The target was a DUF192 domain-containing protein from Candidatus Peregrinibacteria.

Target sequence: MLMKHSALLIGTALLLVSCGGSSQGNVAQTGLPMKLIYLISEEKEVVAPVAVELALTDEQRSRGLQFREFLPRERGMLFIFENEEPRSFWMKDTLIPLDIIFFNGSGSYVSSASMTPCTEDPCQKYPSAGPAKYALEVVAGFTEQVGVGEGWKMAF

Starting minibinder sequence: MKLPILALKVPSEDKIEEFKKKLEEELGDKVKKEEPDMKEILEIVKKIIKEYGMENEEGRGLEIPLLAYIDKHNLDIEKVLKVFE

Predicted structure:
């Protein structure tokens, strides 16, 4: 789930007409590229493999895990941004509780948070503690169960 | 009780190297085909999982080099993960 608004939306000033032709359904996105990533403890004694769907475009990142009813423990969504900047996520239209884990451009852990579904506006925001290039969404409780925290790295 | 593939202790480098040689011996010709037969590959993977005790604590951690091998050859990770269910 992407909260950051891009200045690139300026080019869609005609959007009111162009967007009105098609309703966005309450349907989870599919067909994203899949990749295996590894979360590696600071001393490299523990590894957690995670099979992730890659959210690479603004549309994919904005849609995220919306309307998903289930996510297995070893699965996730990896949001990859063009730049390393502070990030802010929310749980609008997200039906299952999630953990989010932020990593910087070298793959080092930045921060994490447990997130609950948003049932009433305004949705709570979950910022990164610093600049992040990657955000990993996994099932709630994953971070604590695995022990992900300071000193951990993400690798492809 | 099944042990989830979440937080794995890394096996010794010697054990990983020996296991990688086994994967190459059993799967090398199969995964290098222009159109790999996933049904055949999965049967071999199931045999290897059982042979190395990966259904038990004895083989814990070898999932790491196994999954890395499958991913390296662009094979269907989801089908392999289901073998552990």
């Amino acid at each position: 789930m992407l909260m950051k608004h891009s200045a690139l939306l300026i080019g869609t000033a005609l959007l009111l007409v162009s967007c009105g032709g098609s309703s966005q359904g309450n349907v989870a996105q599919t067909g994203l590229p899949m990749k295996l990533i590894y979360l590696i403890s600071e001393e490299k004694e523990v590894v957690a493999p995670v099979a992730v769907e890659l959210a690479l475009t603004d549309e994919q990142r904005s849609r995220g895990l919306q309307f998903r009813e289930f996510l297995p423990r070893e699965r996730g969504m990896l949001f990859i941004f063009e730049n390393e900047e502070p990030r802010s996520f929310w749980m609008k239209d997200t039906l299952i509780p999630l953990d989010i884990i932020f990593f910087n451009g070298s793959g080092s852990y930045v921060s994490s948070a447990s997130m609950t579904p948003c049932t009433e506006d305004p949705c709570q925001k979950y910022p990164s503690a610093g600049p992040a290039k990657y955000a990993l969404e996994v099932v709630a409780g994953f971070t604590e169960q695995v022990g992900v925290g300071e000193g951990w790295k993400m690798a492809f | 009780m099944k042990l989830p593939i979440l937080a794995l202790k890394v096996p010794s480098e010697d054990k990983i190297e020996e296991f990688k040689k086994k994967l190459e011996e059993e799967l090398g010709d199969k995964v290098k085909k222009e159109e790999p037969d996933m049904k055949e590959i999965l049967e071999i993977v199931k045999k290897i999982i059982k042979e190395y005790g990966m259904e038990n604590e004895e083989g814990r951690g070898l999932e790491i080099p196994l999954l890395a091998y499958i991913d390296k050859h662009n094979l269907d990770i989801e089908k392999v993960l289901k073998v552990f269910e």

All structures and binding outcomes described here were predicted by computation, and none was measured.

The first design carried L8->A and E78->R, and with these in place the binder was predicted to bind far worse. In the parent sequence, loop residue L8 made a backbone hydrogen bond with target V47 and packed against target P49, while E78 in helix 4 formed a salt bridge with target R75. The variant could not be placed reliably on the target. Lost nonpolar surface at position 8 or charge repulsion at position 78 could have been responsible, and neither replacement was kept.

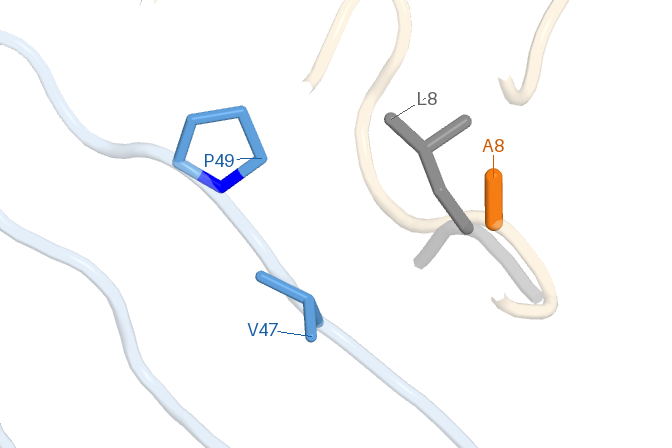
L8->A beside target V47 and P49, with the old side chain in gray, the new one in orange and target residues in blue. Dashes in these pictures mark polar contacts in a single prediction; only those that persist from model to model count as bonds in the text.

For L3->I, A7->R and A68->M together, the prediction was a large reduction in binding. Binder L3 had no consistent target contact, A7 in the same loop lay against target V146, and A68 in helix 3 grazed target L36 and Y38. No dependable complex emerged, and the old contacts did not explain why. The parent sequence was retained.

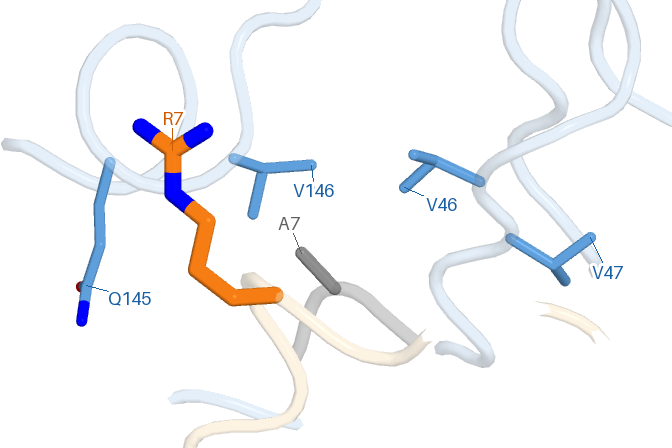
A7->R overlaid on the earlier design's pose, with target V46, V47, Q145 and V146.

With L67->M, the modelled affinity fell sharply. The leucine, in helix 3, had rested on target P49, whereas the methionine variant had no well-defined binding position and was discarded. Since both residues are nonpolar and similar in size, leucine's branched shape probably mattered to the fit against the proline ring.

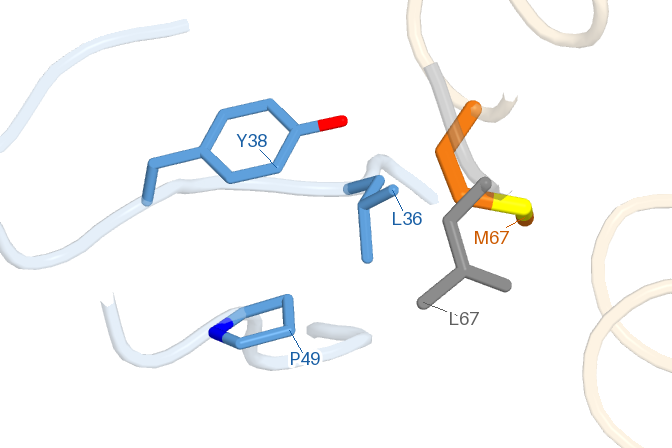
L67->M with target L36, Y38 and P49.

Carrying L8->M alone, the binder was expected to bind much more weakly, and the replacement was dropped. Neither the hydrogen bond to target V47 nor the packing on target P49 could be established in the uncertain model. Methionine offers the same backbone groups as leucine, which suggested that side-chain fit helped hold the loop in position for that bond.

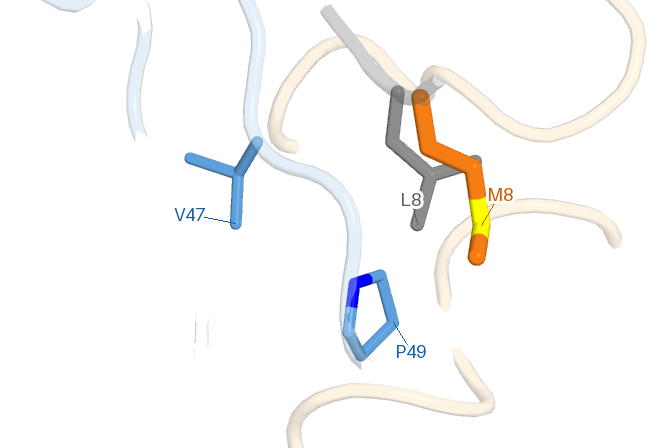
L8->M with target V47 and P49.

The combination of L8->E, K9->M and E78->Q was predicted to reduce binding greatly and was not adopted. Its placement was unresolved. Glutamate put a charge where L8 had met the nonpolar ring of target P49, and glutamine removed the charge that paired with target R75. Binder K9 had only brushed target E45. Given the effect of L8->M, position 8 was a plausible cause, although it was not isolated here.

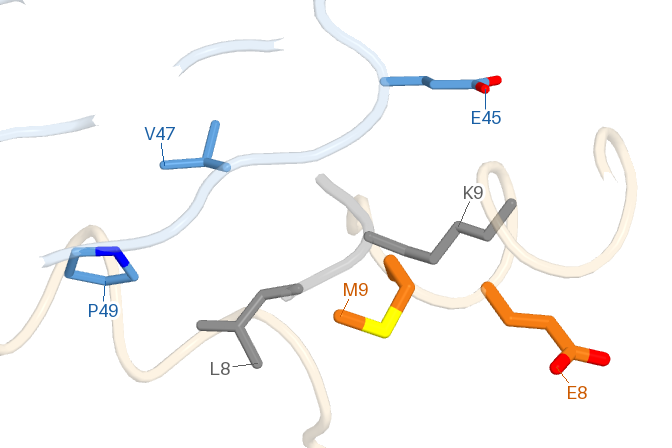
L8->E and K9->M overlaid on the earlier design's pose, with target E45, V47 and P49.

With L67->E, E78->S and L81->W, predicted affinity dropped steeply. These replacements introduced a charge at the contact with target P49, removed the partner of target R75, and added a large ring in helix 4, where L81 had lightly touched target A51 and E74. Any of them might have accounted for the lack of a credible complex, and the starting sequence remained the parent.

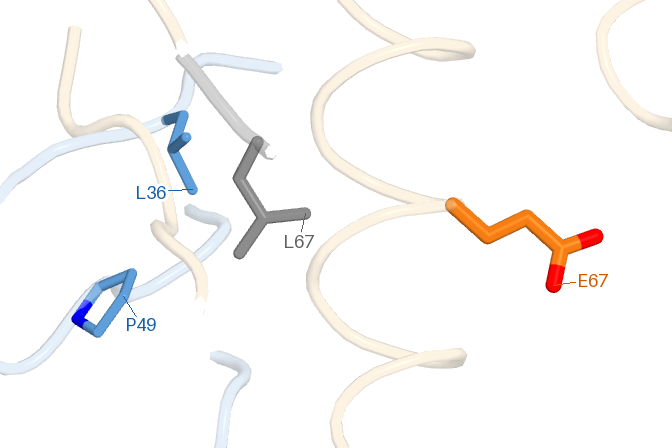
L67->E overlaid on the earlier design's pose, with target L36 and P49.

With A7->R and E63->L in place, the binder was predicted to bind better. Where A7 had packed only on target V146, R7 packed on both V46 and V146 and hydrogen-bonded to the V146 backbone. Arginine can lay its aliphatic stem along valines while its tip donates hydrogen bonds, which probably suited this site. Position 63, in helix 3, had no persistent target contact before or after, though an indirect contribution could not be excluded.

Elsewhere, binder L6 gained packing on target E74, and binder E85 no longer sat close to that like-charged residue. This design became the parent sequence, and showed that arginine at position 7 had not by itself determined the result of the second design.

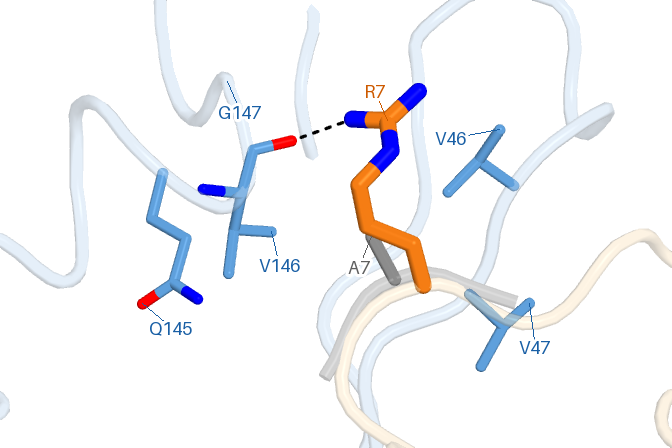
A7->R with target V46, V47, Q145, V146 and G147.

The computed effect of L6->W and L8->F was a large loss of binding. Loop residue L6 had nestled among target R73, E74, F142 and Q145, while L8 still engaged target V47 and P49. The variant yielded no trustworthy arrangement, perhaps because the aromatic rings crowded these sites, and it was set aside.

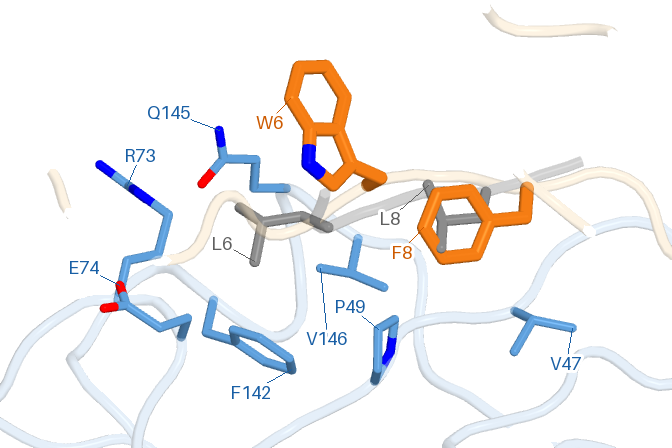
L6->W and L8->F with target V47, P49, R73, E74, F142, Q145 and V146.

With L8->F alone, the modelled affinity again fell far below that of the parent sequence, which was kept. The contacts with target V47 and P49 gave way to an uncertain placement. This replacement was therefore sufficient to explain the preceding result, leaving the effect of tryptophan at position 6 unknown. As with methionine, nonpolar character apparently could not substitute for leucine's shape.

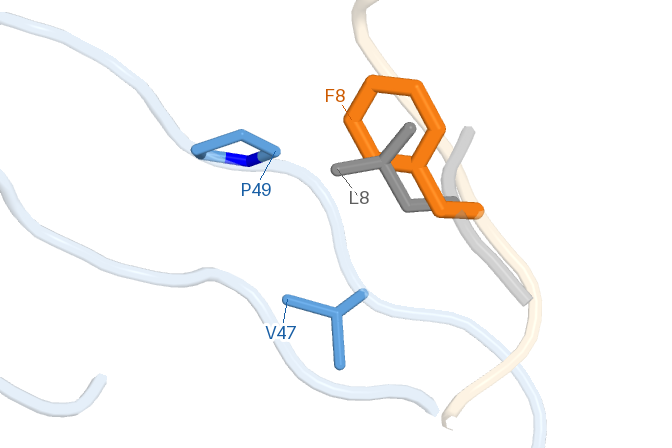
L8->F with target V47 and P49.

A binder bearing R7->T, V10->N and L67->G was expected to bind far worse and was not carried forward. No convincing complex was found. Threonine lacked the reach of R7 toward target V46 and V146, and glycine left no side chain to cover target P49. Binder V10 had packed on target E45 and shared a backbone hydrogen bond with it, and asparagine may have favored that extended conformation less. These effects could not be separated.

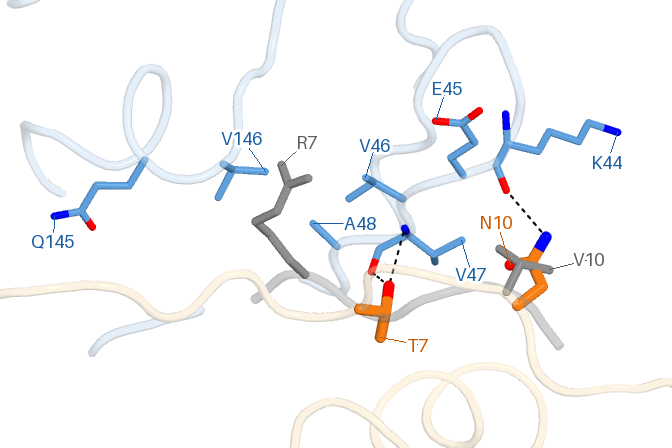
R7->T and V10->N with target K44, E45, V46, V47, A48, Q145 and V146.

The replacement I5->L was predicted to enhance binding. This loop position, which lay against target P49 in the starting model, now packed on target E74 with either residue, so the contacts did not explain the gain. Moving the branch point one carbon away from the backbone may have eased the loop's fit. The design became the new parent sequence.

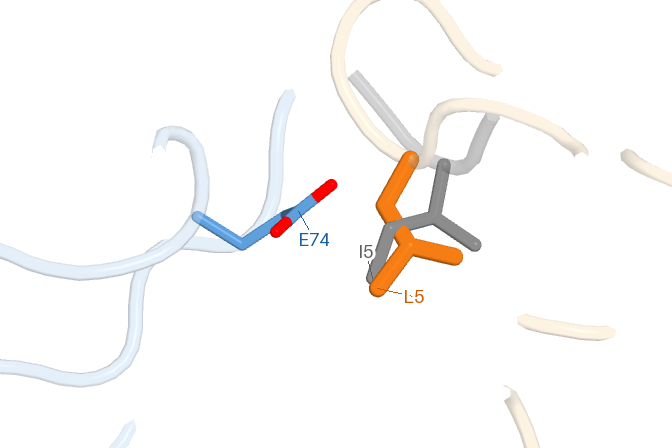
I5->L with target E74.

With R7->I and I64->W, the computed affinity declined markedly. Isoleucine at position 7 could not supply a side-chain hydrogen bond to the backbone of target V146, and tryptophan added considerable bulk in helix 3, where I64 had packed on target V47. Either might have left the binder without a settled position, and both were rejected.

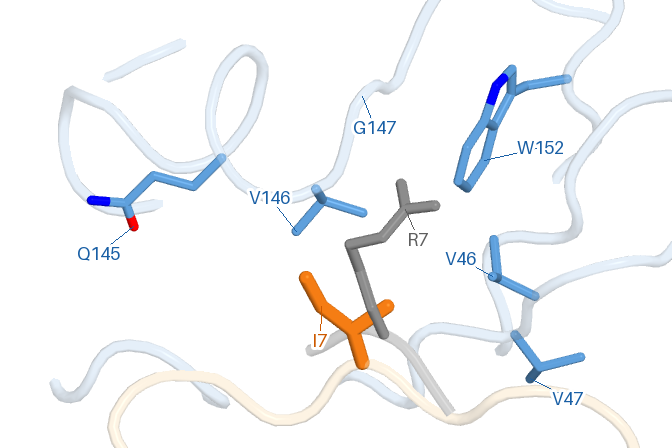
R7->I with target V46, V47, Q145, V146, G147 and W152.

With L81->M in place, the binder was expected to bind more tightly. Binder L81 had by then come to rest against target A51, and methionine kept that contact, while I77 in the same helix gained packing on target M34. The more flexible side chain plausibly let helix 4 settle better on the target, in contrast to the effect of methionine at positions 8 and 67. M81 was incorporated into the parent sequence.

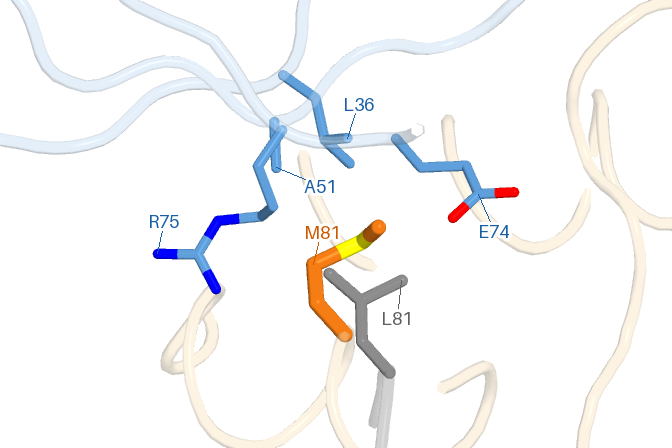
L81->M with target L36, A51, E74 and R75.

For L5->E, K9->A and M81->L, the prediction was much weaker binding, and the parent sequence stood. Glutamate at position 5 placed a negative charge near target E74, alanine removed the lysine that skimmed target E45, and leucine undid the previous gain at target A51. The complex could no longer be modelled with confidence. Because L81 had supported a defined complex earlier, the two loop replacements were the likelier causes.

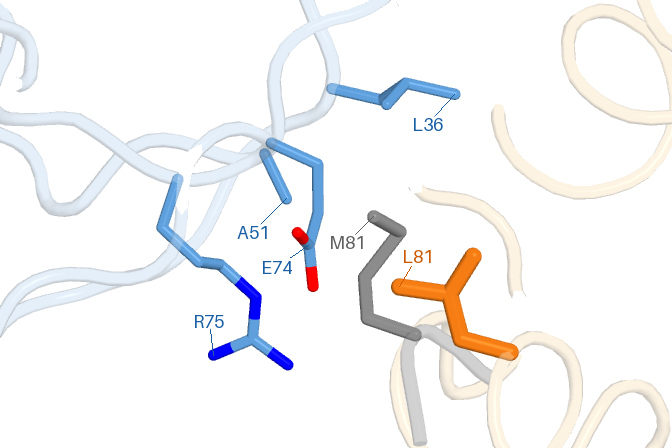
M81->L with target L36, A51, E74 and R75.

With L6->R, L8->M and A68->F, predicted affinity fell heavily, and none of them was retained. The binder's position was again indeterminate. L6 had packed on target R73, F142, Q145 and V146, where an arginine risked repulsion from R73, and A68 had made only glancing contact with target Y38. However, L8->M had already disrupted the site at target V47 and P49 on its own, so little could be inferred about the other two.

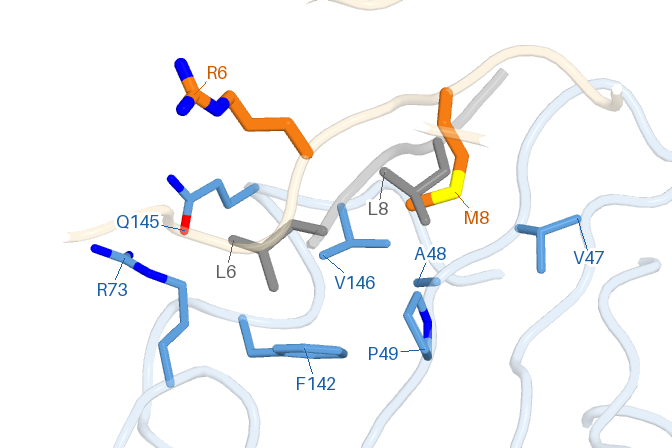
L6->R and L8->M with target V47, A48, P49, R73, F142, Q145 and V146.

The binder with L5->I, L8->M and I77->V was likewise predicted to bind far worse and was discarded. It reversed the favorable replacement beside target E74 and shortened the side chain that packed on target M34 and L36. No reliable complex was obtained, but the presence of M8 in place of the leucine on target P49 again offered a sufficient explanation.

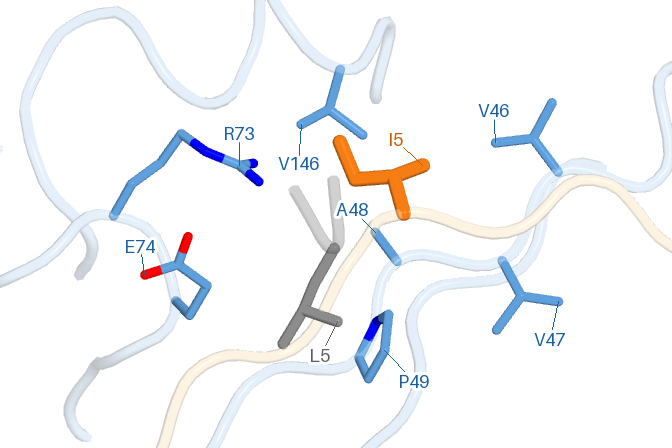
L5->I with target V46, V47, A48, P49, R73, E74 and V146.

The computed effect of K9->R was a large reduction in binding. A complex was still predicted, but the slight contact of K9 with target E45 was not maintained by arginine, and a salt bridge that binder E85 had by then formed with target R75 was lost. Since the charge at position 9 was conserved, a shift in how the binder sat was a possible cause, though the local contacts hardly accounted for so large an effect. Lysine was kept.

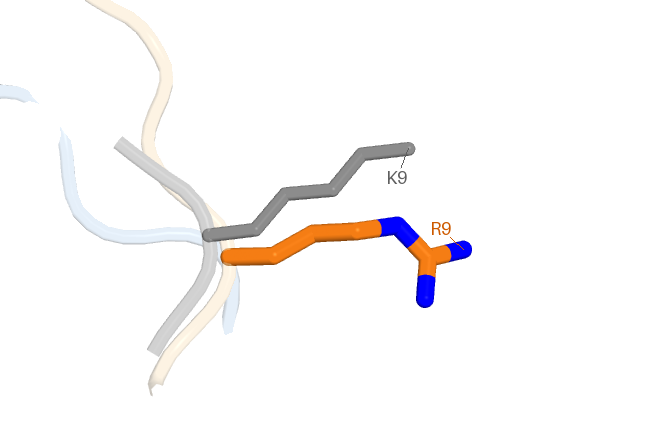
K9->R with the old binder overlaid on the new pose and no target residue near enough to be drawn.

With L3->I, A68->M and K79->E, the modelled affinity rose. Whereas A68 had scarcely reached target Y38, M68 packed against it, as suits a long nonpolar side chain next to an aromatic ring. Binder L5 also gained packing on target P49. Positions 3 and 79, the latter in helix 4, had no lasting target contact with either residue. M68 thus offered the most direct explanation, although it was not tested alone, and all three replacements were kept.

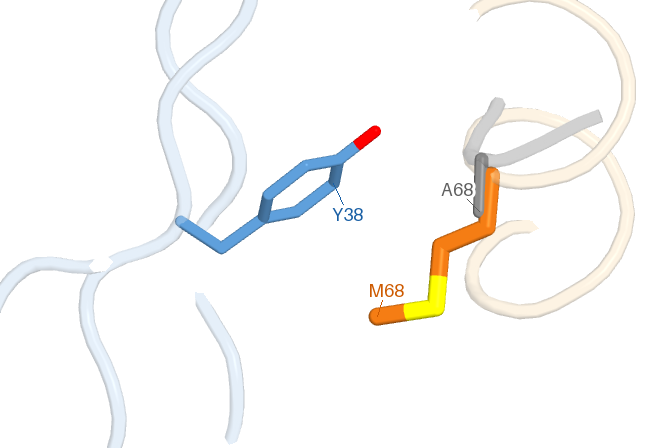
A68->M with target Y38.

This design was the best overall, with a confidently modelled interface and far stronger predicted binding than the starting sequence. It carried L3->I, I5->L, A7->R, E63->L, A68->M, K79->E and L81->M. Notably, it included all three replacements of the second design, so their effect evidently depended on the surrounding sequence.

Final sequence: MKIPLLRLKVPSEDKIEEFKKKLEEELGDKVKKEEPDMKEILEIVKKIIKEYGMENEEGRGLLIPLLMYIDKHNLDIEEVMKVFE

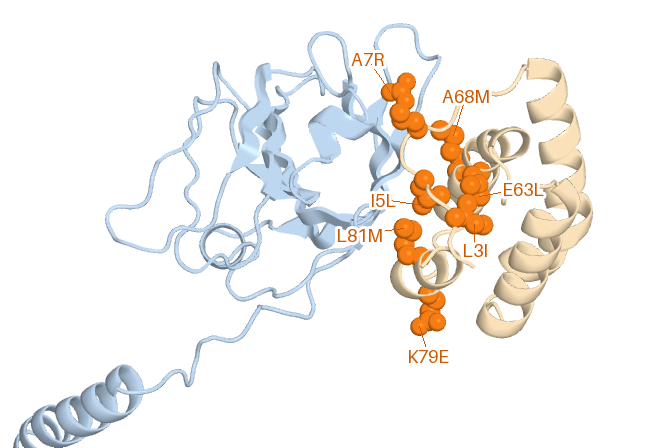
The final complex, with the target in pale blue, the binder in pale orange and side chains that differ from the start as orange spheres.

Taken together, the predictions favored a binder loop running along the target, with backbone hydrogen bonds from L8 to target V47 and from V10 to target E45. Leucine was preferred at binder positions 5, 8 and 67, all of which converged on target P49. Binder L6 covered target R73, F142, Q145 and V146, and arginine at position 7 combined packing on the target's valines with a hydrogen bond to the V146 backbone.

On the binder's helices, the favored design used aliphatic side chains, with I64 on target V47 and I77 on target M34 and L36, and flexible methionines at 68 and 81 to meet target Y38 and A51. Acidic binder residues complemented the target's basic ones, D71 pairing with K35, and E78 and E85 with R75, although these were never varied singly.

The predictions argued most clearly against methionine or phenylalanine at binder position 8, methionine at 67 and arginine at 9, each of which was very costly alone. Charges beside target P49, large aromatics at binder positions 6, 64 and 81, and removal of the acid at 78 were also disfavored, but only in combination with other replacements, and so with less certainty.